The starting design is a 63-residue minibinder made of two helices joined by an acidic loop, modelled against a largely helical surface of its target, the CRISPR system Cms protein Csm2 from Pseudomonadota. All structures and binding effects described here are computed, and none has been measured.

Target sequence: MDLNTPQVINIPQDISLKQPLNPKIFSDIAEAAAKRISQNGDKQNKSTQLRKYYDELAMWDDKIHCAADKNAEYQKSAPYIHMLRAKVAYASNRKSSGTPLVDEYFVRIFNHIINQIDSAETLHHAKLFYEAMLGFRKAQESK

Starting binder sequence: SEIELVKEYLRRLRERLRYAEAALAGAYGGDDFDDYSPAFYAYLRAFYRAEIAKYERRLAELQ

In silico complex, binder last:
């Protein structure tokens, strides 16, 4: 450890959504992710684009956590949850004024989040992380 | 119980449906560069309406 260097959070590598969870996963780490997806200005990763992926992720989280057999419901839903990666890939190839809707930093972070989902629990952690990241991004916009 | 889980799911679905309807009614002021967003929220609206209908029927069966 370099004693003269500030602590650095490595995105997406430090986004770890399986137990044991880093105590700062939904705070400092989510804030660092939010800063990464904001660094290229405001023409990509617009709130309306990012909110859509949260809304669908939250839809699956609700369905599974309100199910009588959460494991069975997760297993039925897993292919569609992982389809979110294809939707983001599509958005990264669509253009508005010659610029893709989402940038490579968001795509890498999002894929890293989704790839860790393997159960109702990790789905819930993914949803919470994405929610925290969007919350920090919105707070940064007002500054 | 299954009845309580279905009631909670319906409560959440109705809230999410209201959000999707508000989004389609124009909640995207100023920040709307993407013509994909209306299609996306129309998809969610349709999903939530179908889920509500399904689970309202299920709730009736359980009661």
């Amino acid at each position: 450890m370099d004693l003269n260097t500030p602590q650095v959070i490595n995105i997406p590598q430090d986004i770890s959504l399986k137990q044991p969870l880093n105590p700062k996963i939904f705070s400092d780490i989510a804030e660092a992710a939010a800063k990464r997806i904001s660094q290229n200005g405001d023409k990509q990763n617009k709130s309306t684009q990012l909110r859509k992926y949260y809304d669908e992720l939250a839809m699956w989280d609700d369905k599974i956590h309100c199910a009588a057999d959460k494991n069975a419901e997760y297993q039925k839903s897993a292919p569609y949850i992982h389809m979110l990666r294809a939707k983001v890939a599509y958005a990264s190839n669509r253009k508005s004024s010659g610029t893709p809707l989402v940038d490579e930093y968001f795509v890498r972070i999002f894929n890293h989040i989704i790839n860790q989902i393997d159960s109702a629990e990790t789905l819930h952690h993914a949803k919470l992380f994405y929610e925290a990241m969007l919350g920090f991004r919105k707070a940064q916009e007002s500054k | 119980s299954e009845i309580e889980l279905v009631k909670e799911y319906l409560r959440r679905l109705r809230e999410r449906l209201r959000y999707a309807e508000a989004a389609l009614a124009g909640a995207y002021g100023g920040d709307d560069f993407d013509d994909y967003s209306p299609a996306f929220y129309a998809y969610l609206r349709a999903f939530y309406r179908a889920e509500i209908a399904k689970y309202e029927r299920r709730l009736a069966e359980l009661q």

The binder's first helix runs from target Ala68 and Cys66, past Asp62, to Arg51. Its loop and the start of its second helix offer aspartates to target Lys46, Lys52 and Arg94, and that helix also lays aromatic rings on target Lys52 and Met59. Each step makes one swap in the current lead, the best design so far.

The first step is D34L, in the binder's loop, where Asp34 forms a salt bridge with target Lys52 and touches target Leu101. The swap is predicted to destabilize the complex and is dropped. The variant has no reliable placement, so its contacts are unknown, but leucine cannot supply the negative charge that probably suits this basic patch.

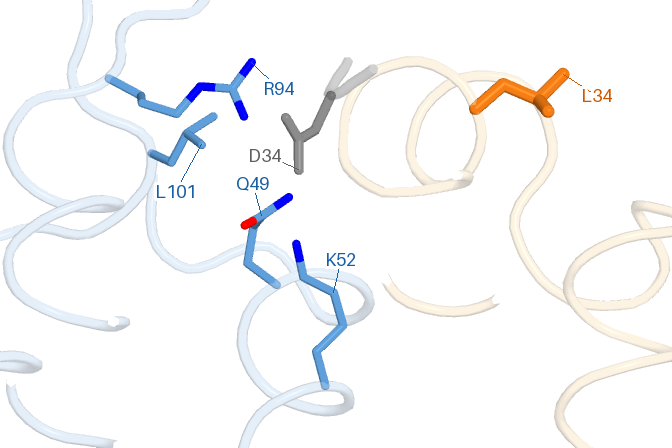
D34L overlaid on the earlier pose, with the old side chain gray, the new one orange, and target Gln49, Lys52, Arg94 and Leu101 blue. The close-ups each come from a single predicted structure, whose polar contacts are dashed; the text goes by what most predictions agree on, which may be fewer bonds.

R16Y changes a first-helix arginine that rests on target Ala58 and pairs with target Asp62. This is computed to be strongly unfavorable. No dependable binding geometry emerges, and a likely cause is the loss of the positive charge facing the aspartate.

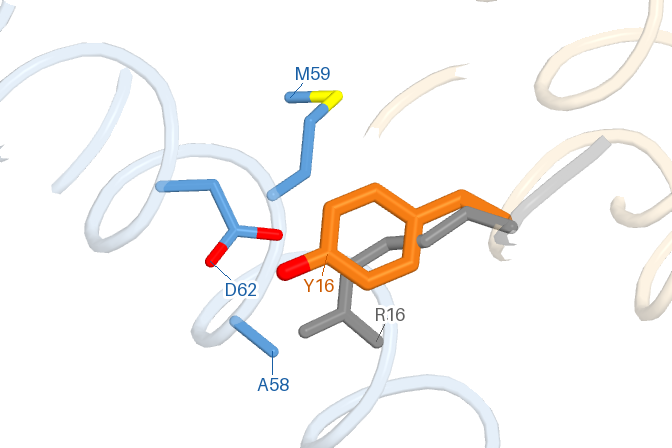
R16Y laid onto the earlier pose, beside target Ala58, Met59 and Asp62.

E8S shortens and neutralizes Glu8, which lies against target Cys66 from the first helix. The swap is expected to hurt badly. The variant's position is uncertain; serine favors helices less than glutamate does, so the cost may lie partly within the binder itself.

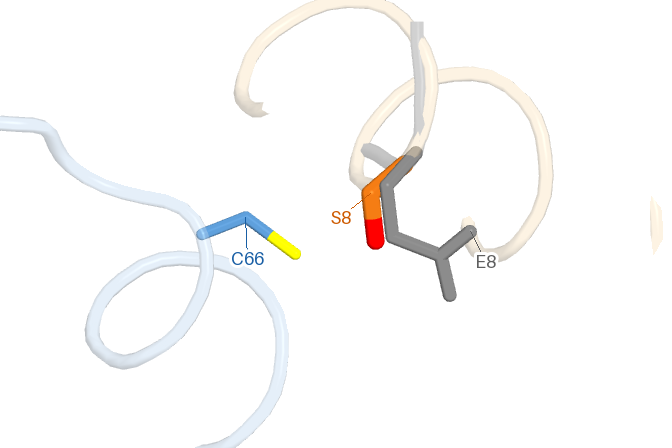
E8S superimposed on the earlier pose, near target Cys66.

L5V trims the binder's Leu5, which nestles against target Cys66 and Ala68. It is predicted to be very harmful, and the starting design remains the current lead. The variant cannot be placed with confidence. Valine has a shorter reach and a weaker preference for helices, which this version of the binder may be unable to absorb.

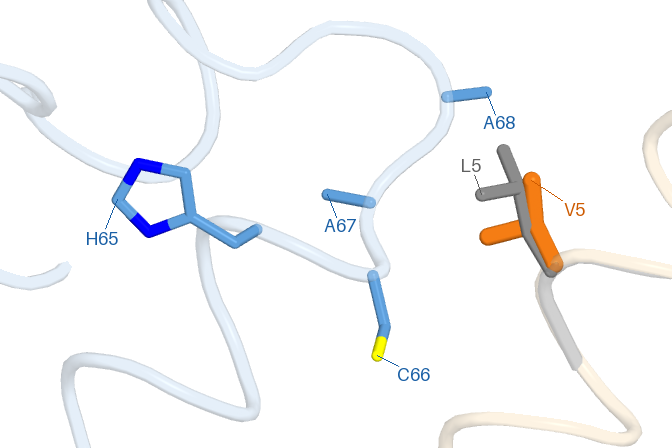
L5V on the earlier pose, with target His65, Cys66, Ala67 and Ala68.

A50S adds a hydroxyl to Ala50, a second-helix residue with no persistent target contact. The swap is predicted to stabilize the complex and joins the current lead. Ser50 makes no lasting contact either, although binder Asp32, far away in the loop, now touches target Lys46. The effect seems indirect, and local contacts do not explain it.

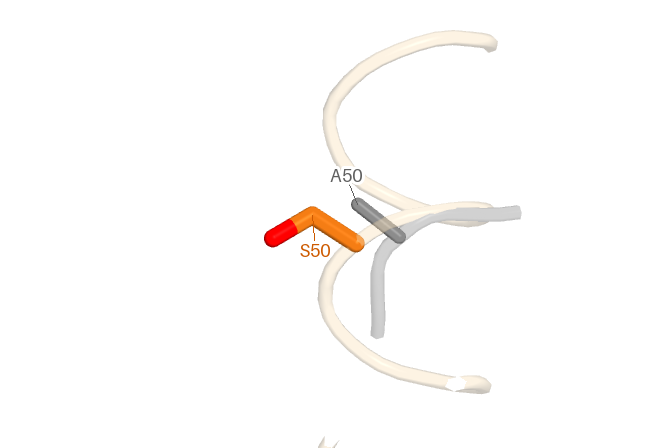
A50S, with no target residue near enough to draw.

Y48H puts a smaller ring in place of Tyr48, which leans on target Met59 from the second helix. This is computed to be favorable and is carried forward with A50S. His48 still lies on the methionine, while binder Asp32 loses a backbone hydrogen bond to target Gln49. A compact ring is apparently enough here, though why it does better is unclear.

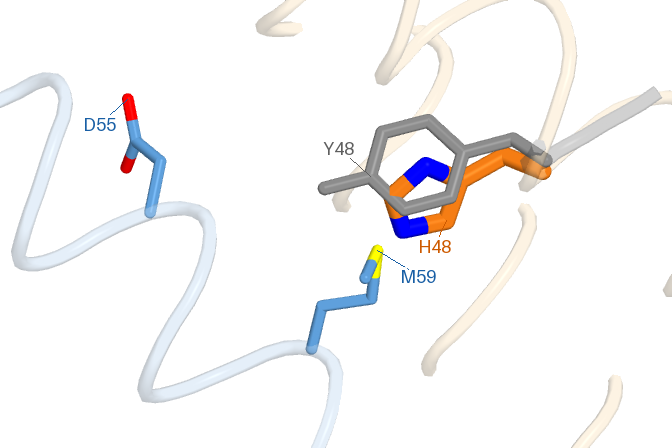
Y48H beside target Asp55 and Met59.

F40W enlarges the second helix's Phe40, which in the current lead sits among target Lys52, Tyr53 and Glu56. The swap is predicted to destabilize the complex greatly. Trp40 gains a hydrogen bond to target Asp55 but leaves Tyr53, and binder Glu8 gains contact with target Cys66. Meanwhile, binder Asp34, Asp35 and Tyr41 lose their respective links to target Leu101, Arg94 and Asp55. The bulkier ring probably unsettles the surrounding fit.

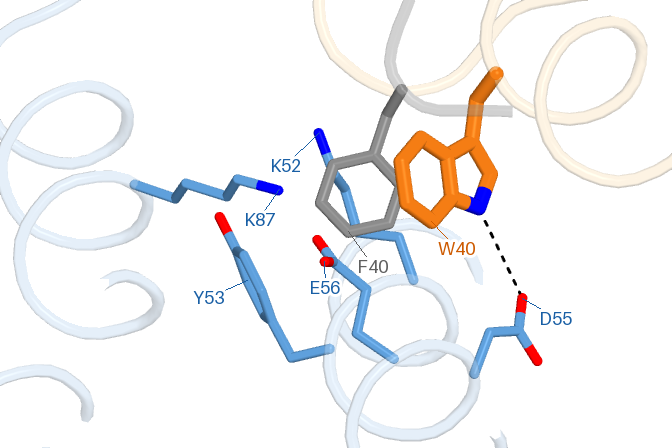
F40W among target Lys52, Tyr53, Asp55, Glu56 and Lys87.

E8D keeps the charge of binder Glu8, by now only grazing target Cys66, but removes a methylene. It is expected to hurt considerably. Asp8 grazes the same cysteine, yet binder Phe40, Leu44 and Phe47 lose touch with target Tyr53, Glu56 and Trp60, respectively. Aspartate, like serine, is a poorer helix former than glutamate, suggesting that this position supports the binder's shape.

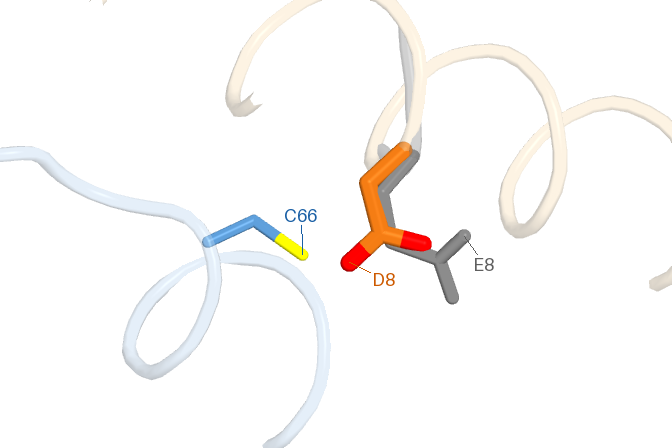
E8D next to target Cys66.

D31E lengthens the binder loop's Asp31, which has no consistent target partner in the current lead. The swap is predicted to be harmless but no improvement, so it is not kept. Glu31 finds no regular partner either, and one acid presumably serves as well as the other.

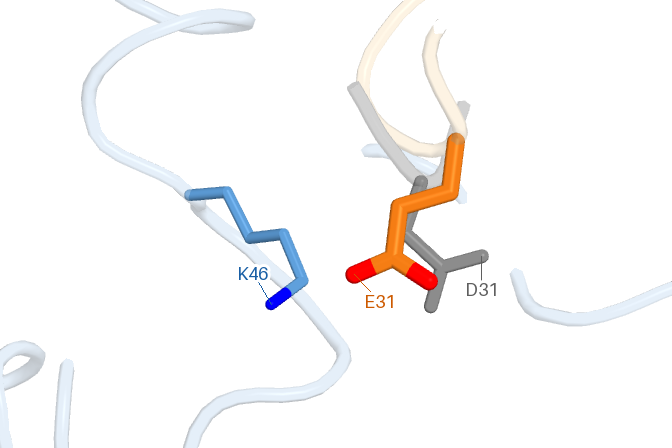
D31E with target Lys46.

L5W sets a large aromatic group where binder Leu5 meets target Cys66 and Ala68. The result is computed to be highly unfavorable. There is no trustworthy pose to inspect, but the indole may be too bulky for a spot where the helix approaches a target loop.

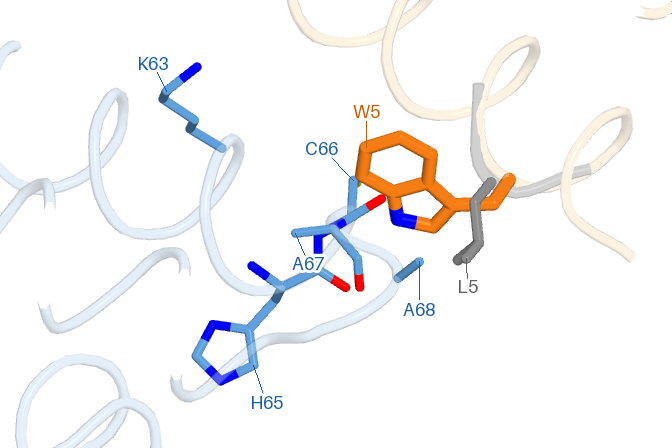
L5W overlaid on the earlier pose, near target Lys63, His65, Cys66, Ala67 and Ala68.

F40Y adds a hydroxyl to the binder ring that contacts target Lys52, Tyr53 and Glu56. It is predicted to be very harmful. The binder shifts, and Tyr40 keeps only Lys52 of those partners while hydrogen bonding to target Asp55. Binder Tyr19 comes away from that aspartate, and binder Asp34 from target Leu101. As with tryptophan, a new polar bond seems a poor trade for phenylalanine's fit.

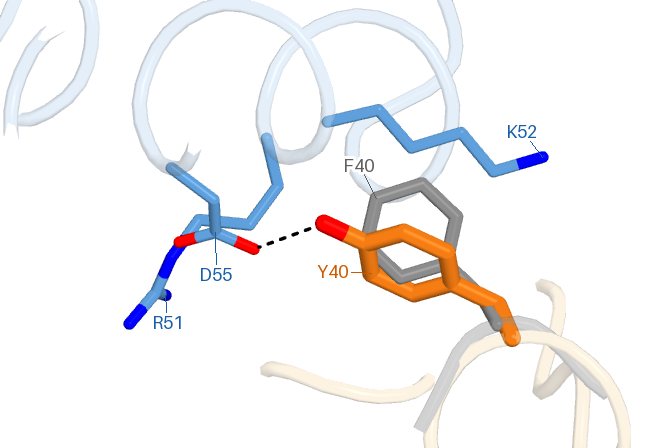
F40Y with the old binder laid onto the new pose, by target Arg51, Lys52 and Asp55.

D34I places a branched hydrocarbon at binder Asp34, which now pairs with target Arg94 and touches target Leu101. The swap is predicted to destabilize the complex severely. Ile34 holds no stable contact, binder Asp35 loses its salt bridge to target Arg94, and binder Ser37 its hydrogen bond to target Lys52. Together with D34L, this suggests that the acid helps hold the loop against the basic patch.

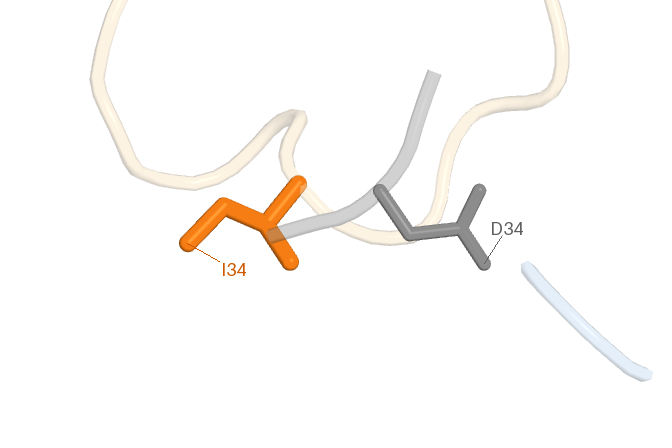
D34I with the old binder laid onto the new pose and no target residue close enough to show.

P38R replaces Pro38, early in the binder's second helix and without sustained target contact. It is computed to be strongly favorable and enters the current lead alongside A50S and Y48H. Arg38 has no regular target partner either, but its neighbors rearrange. Binder Tyr36 gains a hydrogen bond to the backbone of target Lys87 and contact with target Ala91, and binder Asp32 regains its backbone hydrogen bond to target Gln49, while binder Tyr43 lets go of target Glu56. Removing proline's rigid ring may let this stretch settle better, though arginine could contribute in its own right.

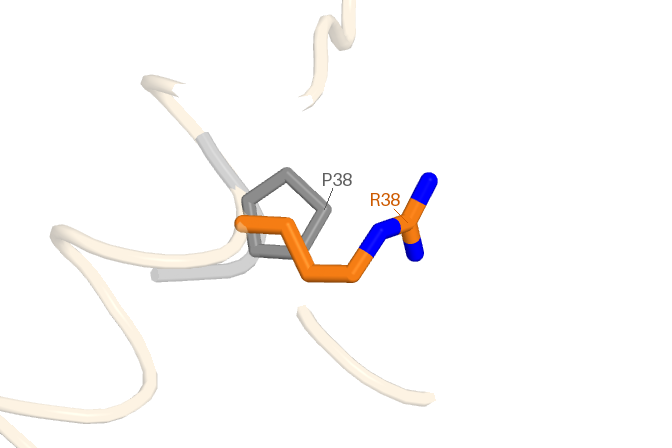
P38R, with no target residue within drawing range.

R16L makes binder position 16 hydrophobic. The arginine there touches target Ala58 and forms a salt bridge with target Asp62, but also lies near the similarly charged target Lys127. The swap is expected to hurt greatly. No reliable pose results, and any relief from repulsion is probably outweighed by the missing salt bridge.

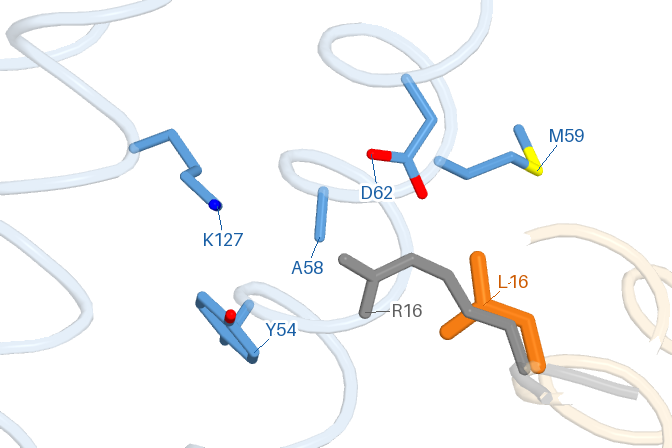
R16L on the earlier pose, with target Tyr54, Ala58, Met59, Asp62 and Lys127.

L5V is now made in the updated lead, where binder Leu5 still meets target Cys66 and Ala68. This time it is computed to be roughly neutral, and leucine stays. Val5 retains the cysteine contact but loses the alanine. The swaps adopted since the earlier attempt may steady the complex enough to tolerate this, a reminder that a swap's effect depends on its background.

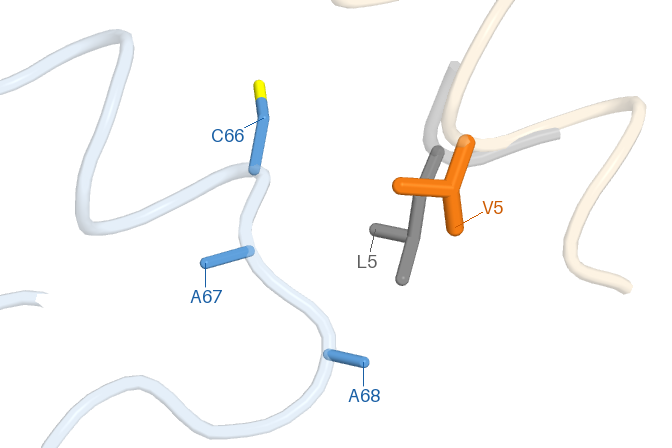
L5V beside target Cys66, Ala67 and Ala68.

R16M offers a long, flexible, uncharged chain in place of binder Arg16, which contacts target Ala58 and Asp62 close to Lys127. It is predicted to be highly harmful. Once again the binder has no well-defined placement. Aromatic, branched and flexible replacements have all fared poorly, pointing to charge pairing with target Asp62 as the likely requirement.

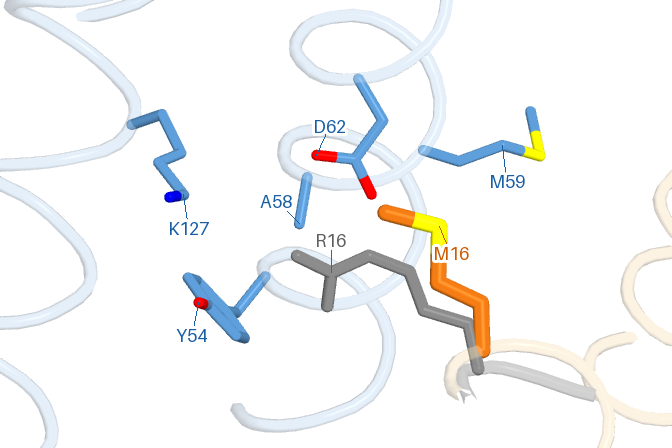
R16M superimposed on the earlier pose, among target Tyr54, Ala58, Met59, Asp62 and Lys127.

Y36D exchanges a ring for an acid at binder Tyr36, which hydrogen bonds to the backbone of target Lys87 and rests on target Tyr90, Ala91 and Arg94. The predicted stability is about unchanged, and the swap is not adopted. Asp36 still touches Tyr90 and Arg94 and forms a salt bridge with target Lys52, whose backbone loses a hydrogen bond from binder Tyr41. The new charge pair plausibly offsets the lost contacts.

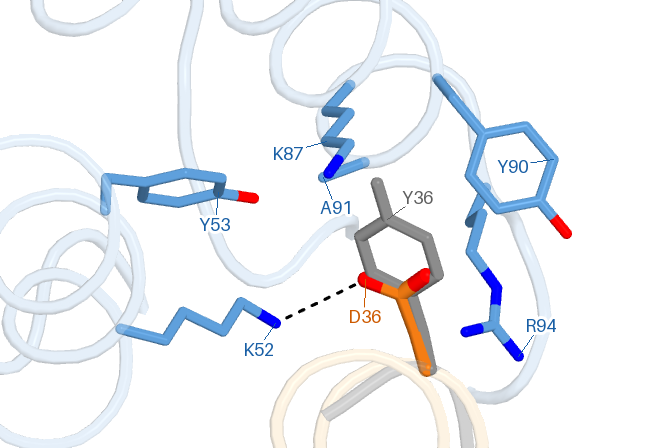
Y36D among target Lys52, Tyr53, Lys87, Tyr90, Ala91 and Arg94.

F47Y adds a hydroxyl to the second helix's Phe47, which lies across target Met59 and Trp60. It is expected neither to help nor to hurt, so the current lead stands. Tyr47 keeps both partners, although binder Leu44 slips off the methionine. There seems to be room for a hydroxyl here, unlike at binder position 40.

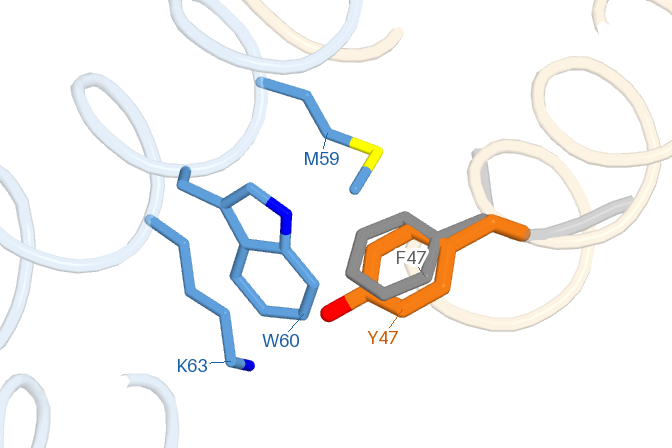
F47Y near target Met59, Trp60 and Lys63.

Y9A removes the first-helix ring that spans target Asp62, Lys63 and Cys66. The swap is computed to be very unfavorable and is discarded. Ala9 reaches only the cysteine. Binder Phe47 picks up target Lys63, but binder Leu5 loses target Cys66 and Ala68, and binder Arg12 no longer presses against target Asp62. The tyrosine probably seats this whole end of the helix.

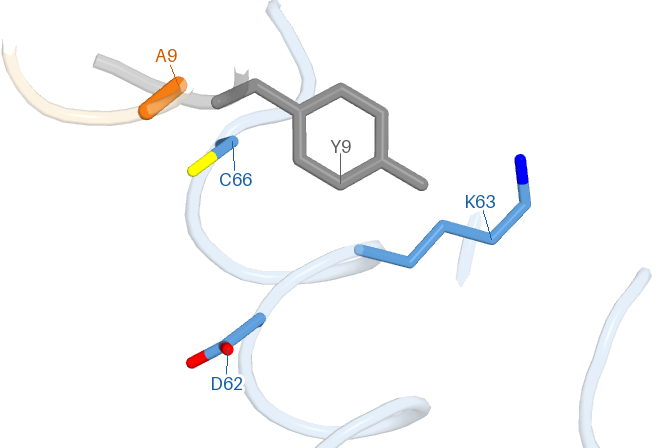
Y9A facing target Asp62, Lys63 and Cys66.

The best design overall carries A50S, Y48H and P38R, and is predicted to form a much more favorable complex than the starting design, with a confidently modelled interface.

Final binder sequence: SEIELVKEYLRRLRERLRYAEAALAGAYGGDDFDDYSRAFYAYLRAFHRSEIAKYERRLAELQ

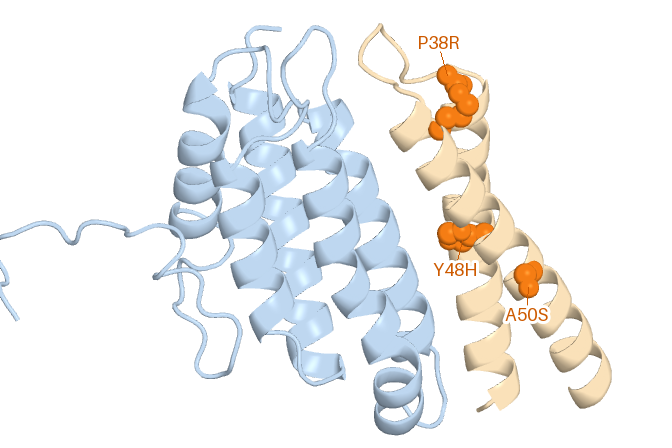
The whole final complex, with the target pale blue, the binder pale orange and the side chains changed by P38R, Y48H and A50S as orange spheres.

Against this target, the predictions favor a binder that matches charges and fits rings between them. On the first helix, Arg16 and Arg12 pair with target Asp62, Tyr9 covers the surface around target Lys63 and Cys66, and leucine is the safest choice tried at position 5. In the loop, an acid at position 34 suits the patch around target Lys52 and Arg94. On the second helix, position 40 prefers phenylalanine, while target Met59 accepts phenylalanine or tyrosine at binder position 47 and favors histidine over tyrosine at 48. Binder position 36 takes either tyrosine or aspartate. Other modelled contacts, such as those of binder Arg12, Tyr41, Leu44 and Glu51, remain untested by swaps.

The predictions argue against removing the charge at binder position 16 or 34, enlarging Phe40 or Leu5, cutting back Tyr9, or shortening Glu8. They also reward attention to residues outside the contact surface: serine is favored at binder position 50, and the largest computed gain comes from arginine in place of proline at position 38.